# Reading a minibinder interface on a pentapeptide repeat protein, one change at a time

The target is a pentapeptide repeat-containing protein from Clostridioides mangenotii (the sequence may be one domain of it).

Target sequence: MEKVRVKFSSCIFKGVDFENCDFRKVDMTDVVFENCNLSNLNFSESGIYRIEFINCKLTGIIFHDSVLKSVKFKDSLCRYSNFAFSKFRDVLFDGCDCQSAIFQEVKNESMAVENSNLTSSVFSGTNLKNVDFTSSNIEGMDVLLKDVEGAIFTPLQALEISRLLRIIIR

Starting binder, 86 residues: MKKYKDMTPEEQLELMEGFAELLGQDNPEIAAKMQESIEEEYKKRGEPFTKEEGLKLLEELAKEFGADPKEAEKGLKIIRQVLKNN

Backbone model:
């Protein structure tokens, strides 16, 4: 408690419907979305900083060409979300359903995924060094061999990734 | 999702203050000044804002405290769409 509190309270949107809203080129800082519907919301070319999405519907949300710094997605539905060509620093997906989400060509300085569904997601062209997939489902995750250098997998996940070597496993 | 009319007065006020945060964008001091003004007006009225009254207040605050009219209008367009959704 000893650290000085900042003068401002965090802004929280609770139970608000933002579906199909156009947030292109809008920067946002220090916001929490809780139990919100942000389906198909367009954050293209935007910067979001210190933002949390908690128990949100983010189906088809668009972050194409965006900058995400210190962003947390928790217990949220992120199916078909689009992060292509974005920049990540300190981005966490925790308990999220990211089935078929697109993370193509993300400039990834740091990200984490925990207890999340990444089935059929696309990471081609995204550096995954030091990303720990061991608590998440990666079935059908699309990556390039160079993308996974330094990524952390369980033995079973490593077997799935080995398909990139076009070897025969018996 | 909860419609605006089904929110408690406190929830409606929190939504207006959230919109002020959006209008302040990356300037927390501007957002805080708008939020203080919203709270002051709410206390003077003694009753909740309708959607129309809340939007009008936010438009006035964006003009008063906004540094860039073009950026303020971007935030207001979003607020109008959100209010239409709710």
């Amino acid at each position: 408690m000893e650290k000085v509190r900042v003068k401002f309270s965090s802004c929280i949107f609770k139970g608000v419907d933002f579906e199909n809203c156009d947030f292109r080129k809008v920067d946002m800082t220090d916001v929490v979305f809780e139990n919100c519907n942000l389906s198909n919301l367009n954050f293209s070319e935007s910067g979001i900083y210190r933002i949390e999405f908690i128990n949100c519907k983010l189906t088809g949300i668009i972050f194409h060409d965006s900058v995400l710094k210190s962003v947390k997605f928790k217990d949220s539905l992120c199916r078909y979300s689009n992060f292509a060509f974005s920049k990540f620093r300190d981005v966490l997906f925790d308990g999220c359903d990211c089935q078929s989400a697109i993370f193509q060509e993300v400039k990834n300085e740091s990200m984490a995924v925990e207890n999340s569904n990444l089935t059929s997601s696309v990471f081609s062209g995204t550096n995954l060094k030091n990303v720990d997939f061991t608590s998440s489902n990666i079935e059908g995750m699309d990556v390039l061999l160079k993308d996974v250098e330094g990524a952390i997998f369980t033995p079973l996940q490593a077997l799935e990734i080995s398909r990139l070597l076009r070897i025969i496993i018996r | 999702m909860k419609k605006y009319k089904d929110m408690t007065p406190e929830e409606q006020l929190e939504l207006m203050e959230g919109f002020a945060e959006l209008l302040g964008q990356d300037n927390p001091e501007i957002a805080a000044k708008m939020q203080e003004s919203i709270e002051e007006e709410y206390k003077k009225r003694g009753e909740p804002f309708t959607k129309e009254e809340g939007l009008k207040l936010l438009e006035e605050l964006a003009k008063e405290f906004g540094a860039d009219p073009k950026e303020a209008e971007k935030g207001l367009k979003i607020i109008r769409q959100v209010l239409k959704n709710n």

Everything below, structures and outcomes alike, comes from computer models, and nobody has checked any of it at the bench.

## F13 and the middle of helix 1

The first mutant changed F to D at position 19, on helix 1 of the binder. The modelled interaction got much weaker than in the reference, meaning the best design so far, here the starting one. F19 had packed against the target's F13. With D19 the model no longer settled on a placement for the binder, so there are no new contacts to read. A likely reason is that a charged side chain is a poor partner for a greasy aromatic ring. The starting design stayed the reference.

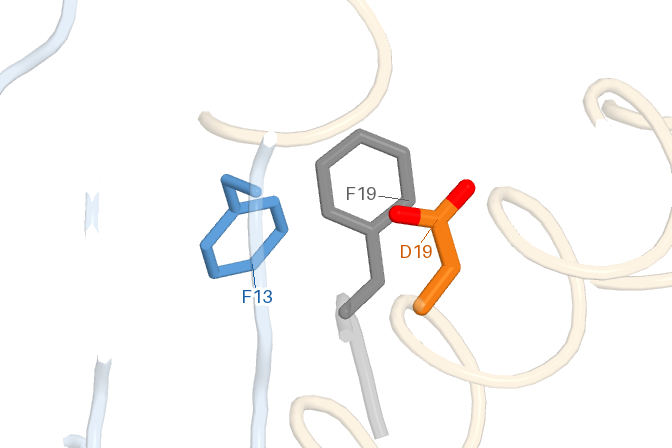
F to D at position 19, with the old side chain in gray, the new one in orange and the target's F13 in blue. Here and below, any dashes link polar atoms that lie close in one sampled model; a bond that most other predictions lack is treated as absent in the text.

The next mutant changed F to Y at the same position. Computed binding again went down sharply. Y keeps the aromatic ring and adds only a hydroxyl, yet the binder's placement was lost here too. The added polar group may have been unwelcome beside F13, which would fit the result with D as well. The reference did not change.

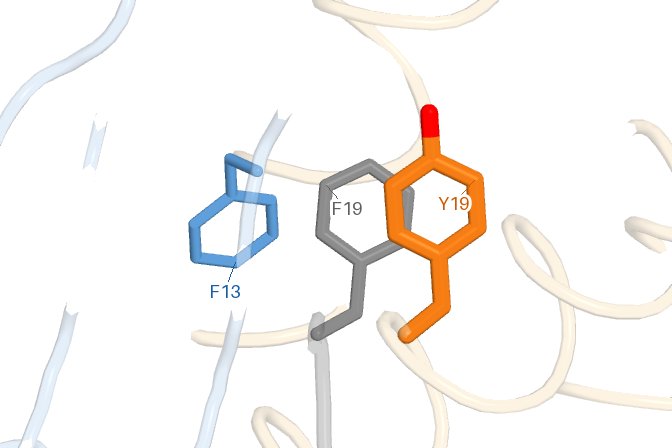
F to Y at position 19, with the target's F13.

## C11, F18 and the outer face of helix 3

Two changes came together in the next mutant: E to D at position 21 on helix 1, and V to R at position 82 on helix 4. The modelled interaction became far weaker, and the starting design remained the reference. Before, E21 had packed on the target's C11 and V82 on its F18. Afterwards the model gave no reliable placement. Putting a long, charged side chain where a small greasy one had met F18 could be the cause, but the shortened acid at 21 was never tested alone, so the blame can't be assigned.

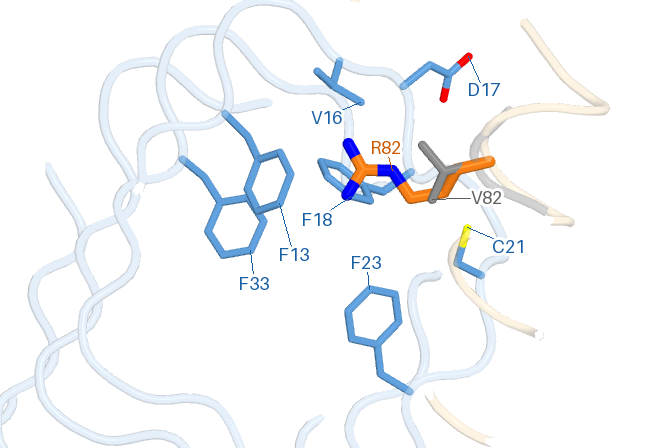
V to R at position 82, laid onto the earlier design's pose, with target residues including F18, F23 and V16.

Then came E to K at position 59, on helix 3. Computed binding stayed about level, and the reference was kept. Neither side chain had a steady contact with the target, so even a full reversal of charge had little to act on.

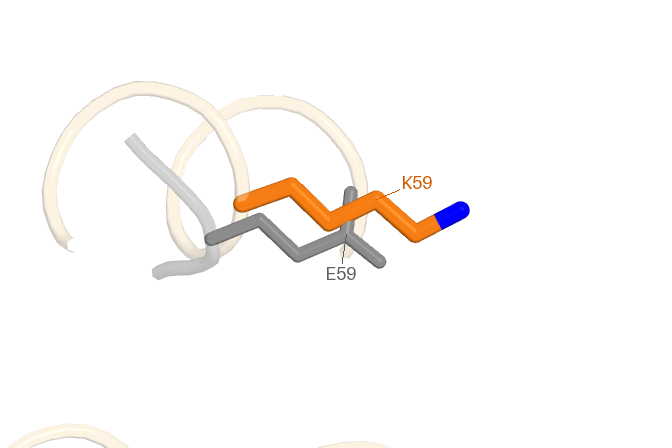
E to K at position 59, where no target residue is close enough to be drawn.

## K3, V4 and the start of helix 4

The next mutant changed K to E at position 74, on helix 4. The modelled interaction got stronger, and this design became the reference. K74 had made a hydrogen bond to the backbone of the target's K25 and packed on V26. E74 instead formed a salt bridge with the target's K3 and packed on V6. The binder also shifted in its pose, bringing L22 against F8 and D26 into a backbone-to-backbone hydrogen bond with K7. The opposite charges of E74 and K3 probably helped, though the shift makes it hard to say how much.

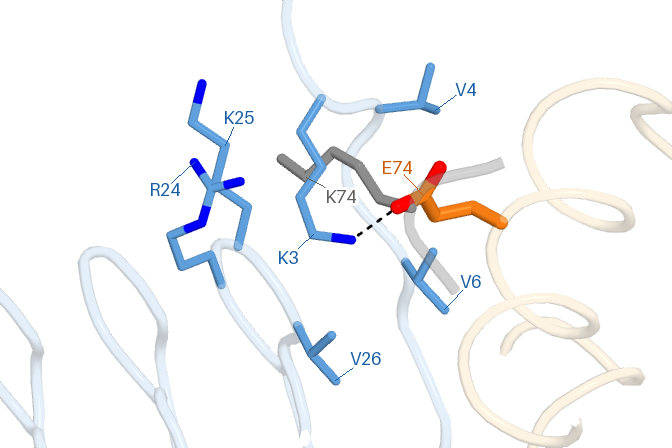
K to E at position 74, with target residues including K3, V6, K25 and V26.

Two changes followed in one mutant: M to P at position 1, the binder's first residue, and E to L at position 71 on helix 4. Computed binding went up, and the pair was carried forward into the reference. P1 kept its packing on the target's V16, D17, C36 and N37 but lost contact with G15 and N35. E71 had only brushed V4, R5 and V6, whereas L71 packed firmly on V4. K2 also gained a backbone-to-backbone hydrogen bond with G15. A greasy side chain plausibly suits V4 better than a charged one, but the two changes were never separated.

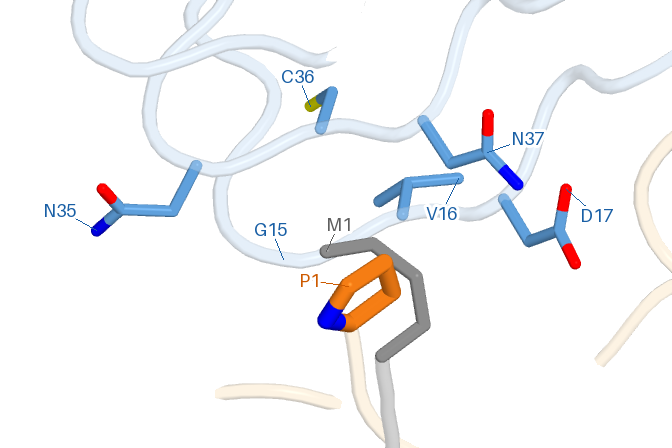
M to P at position 1, with target residues including G15, V16, D17 and N37.

## D17, F8 and D22 along the binder's flanks

Next, N became R at position 86, the binder's last residue. The modelled interaction weakened drastically, so the reference stood. N86 had made a hydrogen bond to the backbone of the target's D17 and packed against that residue. With R86 the binder had no dependable placement. Opposite charges might have been expected to help beside D17, so the extra bulk is the likelier problem.

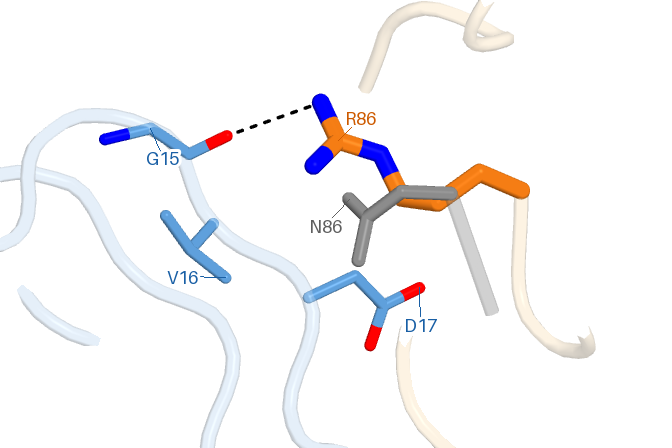
N to R at position 86, with the target's G15, V16 and D17.

Another double mutant changed L to N at position 22 on helix 1 and K to Y at position 70 on helix 4. Computed binding dropped a long way, and the reference was unchanged. N22 still packed on the target's F8 and added a hydrogen bond to the backbone of K7. Y70 gave up K70's packing on V4 and only grazed the target's M1. Elsewhere, the salt bridge between E74 and K3 disappeared, as did the D26 bond to K7 and L15's packing on V16. Swapping a greasy side chain for a polar one at F8 may have hurt, but the change at 70 could share the blame.

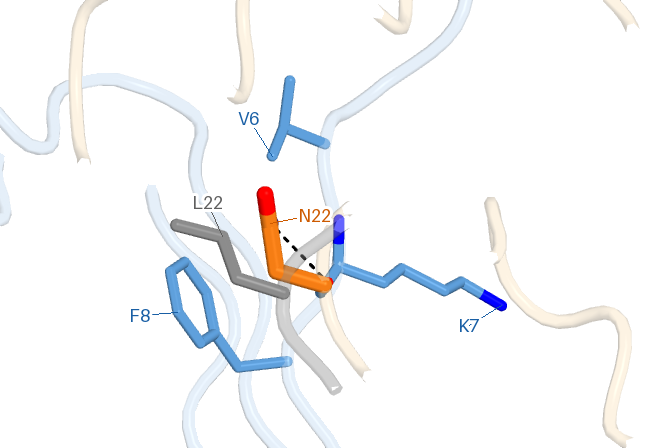
L to N at position 22, with the target's V6, K7 and F8.

Position 86 came up again, this time N to Y. The predicted outcome was a much weaker interaction, with no change of reference. Y86 kept both the hydrogen bond to the backbone of D17 and the packing on that residue. The losses were elsewhere: P1 came away from N37, K2 lost its bond with G15, and L15 lost F13. As with R, the larger side chain may have pushed the binder out of its preferred position.

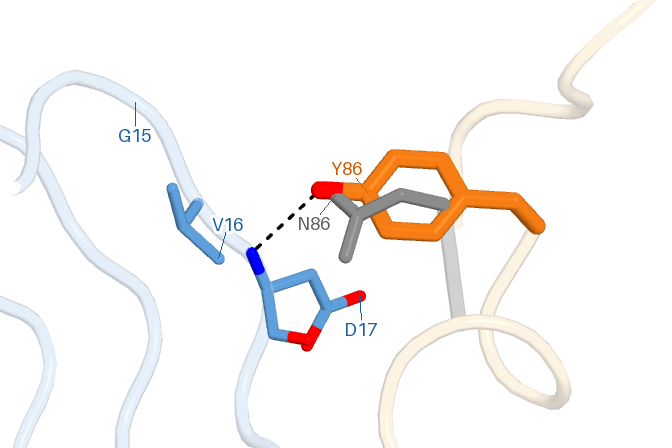
N to Y at position 86, with the target's G15, V16 and D17.

The following mutant carried Q to R at position 81, on helix 4. Computed binding fell heavily, leaving the reference in place. Q81 had packed on the target's C21 and made a hydrogen bond to the backbone of D22. R81 kept the first contact and lost the second. That missing bond is the simplest explanation the contacts offer.

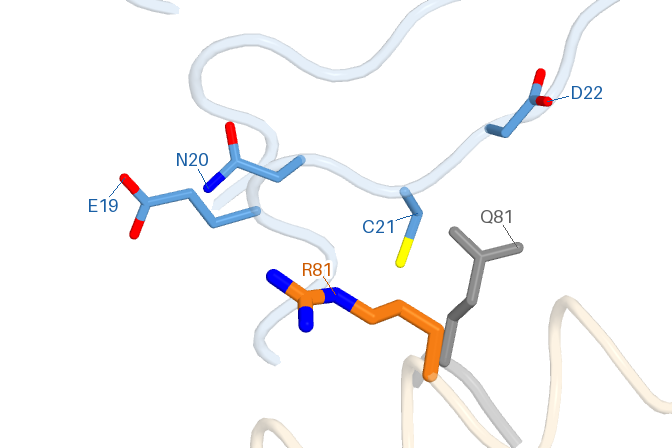
Q to R at position 81, with the target's E19, N20, C21 and D22.

## F8, F13 and V16 under helix 1

At position 22, L was changed to E. The modelled interaction became far weaker, and the reference held. E22 still touched F8 and reached V6 as well, but D26 lost its backbone bond with K7, and E74 lost its salt bridge with K3. Contact was therefore not missing at position 22 itself; a charge set against greasy V6 and F8 is a probable cost.

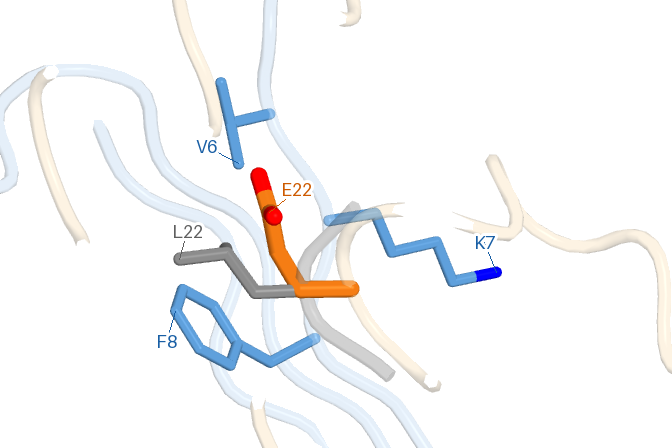
L to E at position 22, with the target's V6, K7 and F8.

L to F at position 15, also on helix 1, came next. Computed binding went down, though less steeply than in most of the weaker mutants, and the reference stayed. L15 had packed on both F13 and V16 of the target, while F15 packed only on V16. The bulkier ring probably fitted this spot less well.

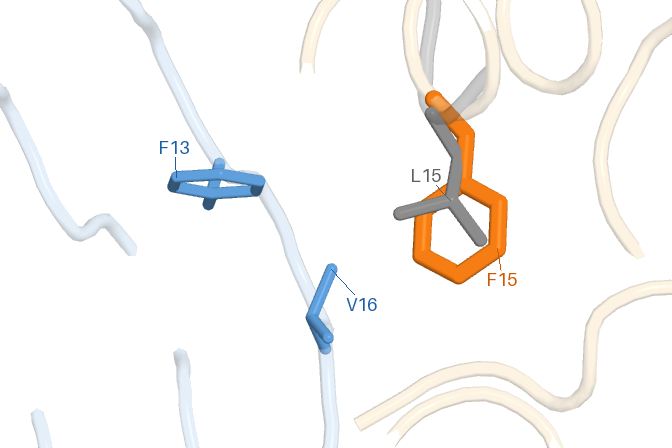
L to F at position 15, with the target's F13 and V16.

The same position was then changed from L to N. The modelled interaction got much weaker, and the reference was retained. N15 also kept V16 and lost F13, while gaining a hydrogen bond to the backbone of K14. D26 lost its hydrogen bond to S9, and Q81 its bond to D22. The new polar contact evidently did not make up for the loss, perhaps because this spot is mostly greasy.

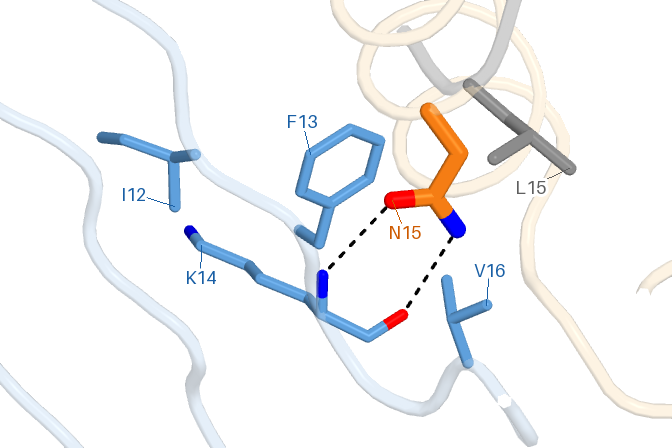
L to N at position 15, with the target's I12, F13, K14 and V16.

## F23, K7 and F8 across the two helices

I to A at position 78, on helix 4, was the next change. Computed binding fell sharply, and the reference remained as it was. A78 still packed on the target's F23, but the backbone bond between D26 and K7 was gone. The smaller side chain likely buries less greasy surface against F23.

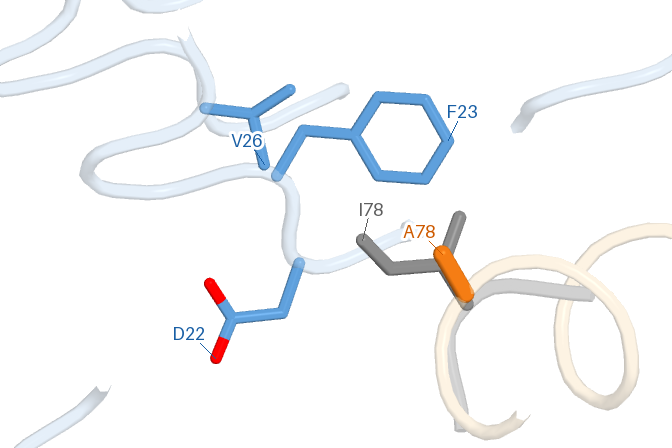
I to A at position 78, with the target's D22, F23 and V26.

Q to R at position 25, in the loop after helix 1, followed. The prediction was a far weaker interaction, so the reference did not move. Q25 had only skimmed V6 and K7, and R25 only skimmed K7. Such light contacts explain little of so large a drop, although two positive charges close together may have contributed.

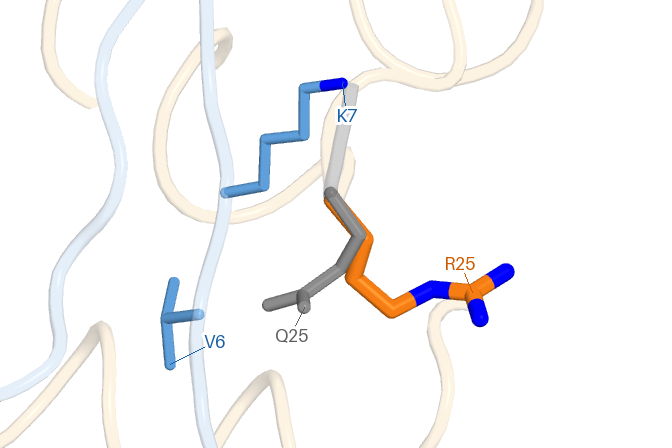
Q to R at position 25, with the target's V6 and K7.

Position 22 was also changed from L to I. The modelled interaction got much stronger, and this design became the reference. I22 packed on F8 just as L22 had, and D26 lost its hydrogen bond to S9. The listed contacts don't account for the gain; the two side chains are equally greasy and differ only in shape, which may be what mattered.

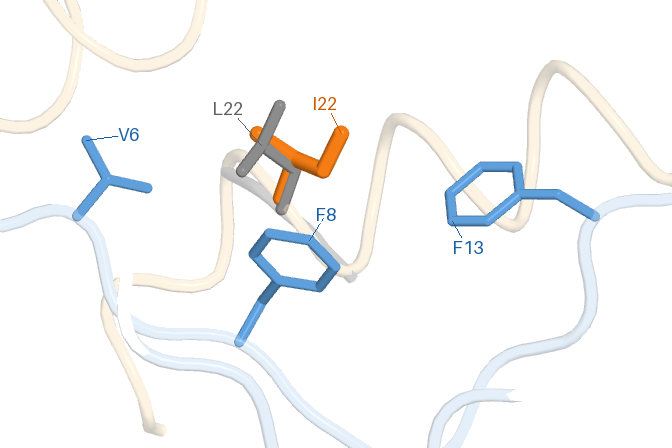
L to I at position 22, with the target's V6, F8 and F13.

That last mutant is the best design overall, with a far stronger predicted interaction than the starting one. It carries P1, I22, L71 and E74.

Final binder: PKKYKDMTPEEQLELMEGFAEILGQDNPEIAAKMQESIEEEYKKRGEPFTKEEGLKLLEELAKEFGADPKLAEEGLKIIRQVLKNN

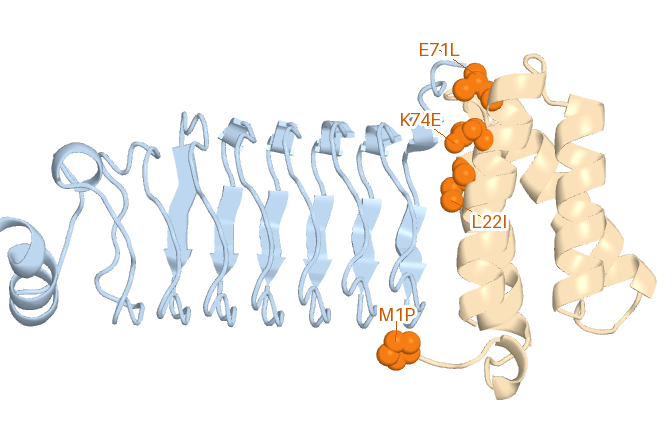
The whole final complex, with the target in pale blue, the binder in pale orange, and the side chains that differ from the start as orange spheres.

## What this target wants from a binder

The predictions favor greasy side chains of the right shape along helix 1. Position 22, against F8, did best with I, then L; E did poorly, as did N, though N came with a second change. Position 15 favored L over F and N, and position 19 favored F over Y and D in the starting pose. On helix 4, position 78 favored a full-sized I over A near F23.

Polar and charged side chains paid off where they had a specific partner. E74 faces K3, Q81 bonds to the backbone of D22, and N86 bonds to the backbone of D17, where larger replacements fared badly. N85 makes similar bonds to D17 and E19 but was never varied. L71 against V4 looks favorable, though it arrived together with P1.

The thing to avoid, on these predictions, is adding arginine at 25, 81 or 86, even near the acidic D17 and D22. Position 82 may belong with them, but that change was paired with another. Position 59 tolerated a charge swap, so it looks free for other uses.

Finally, a kept contact is not a kept interaction: Y86, E22 and A78 all still touched the target in much weaker mutants, while the best design lost a hydrogen bond.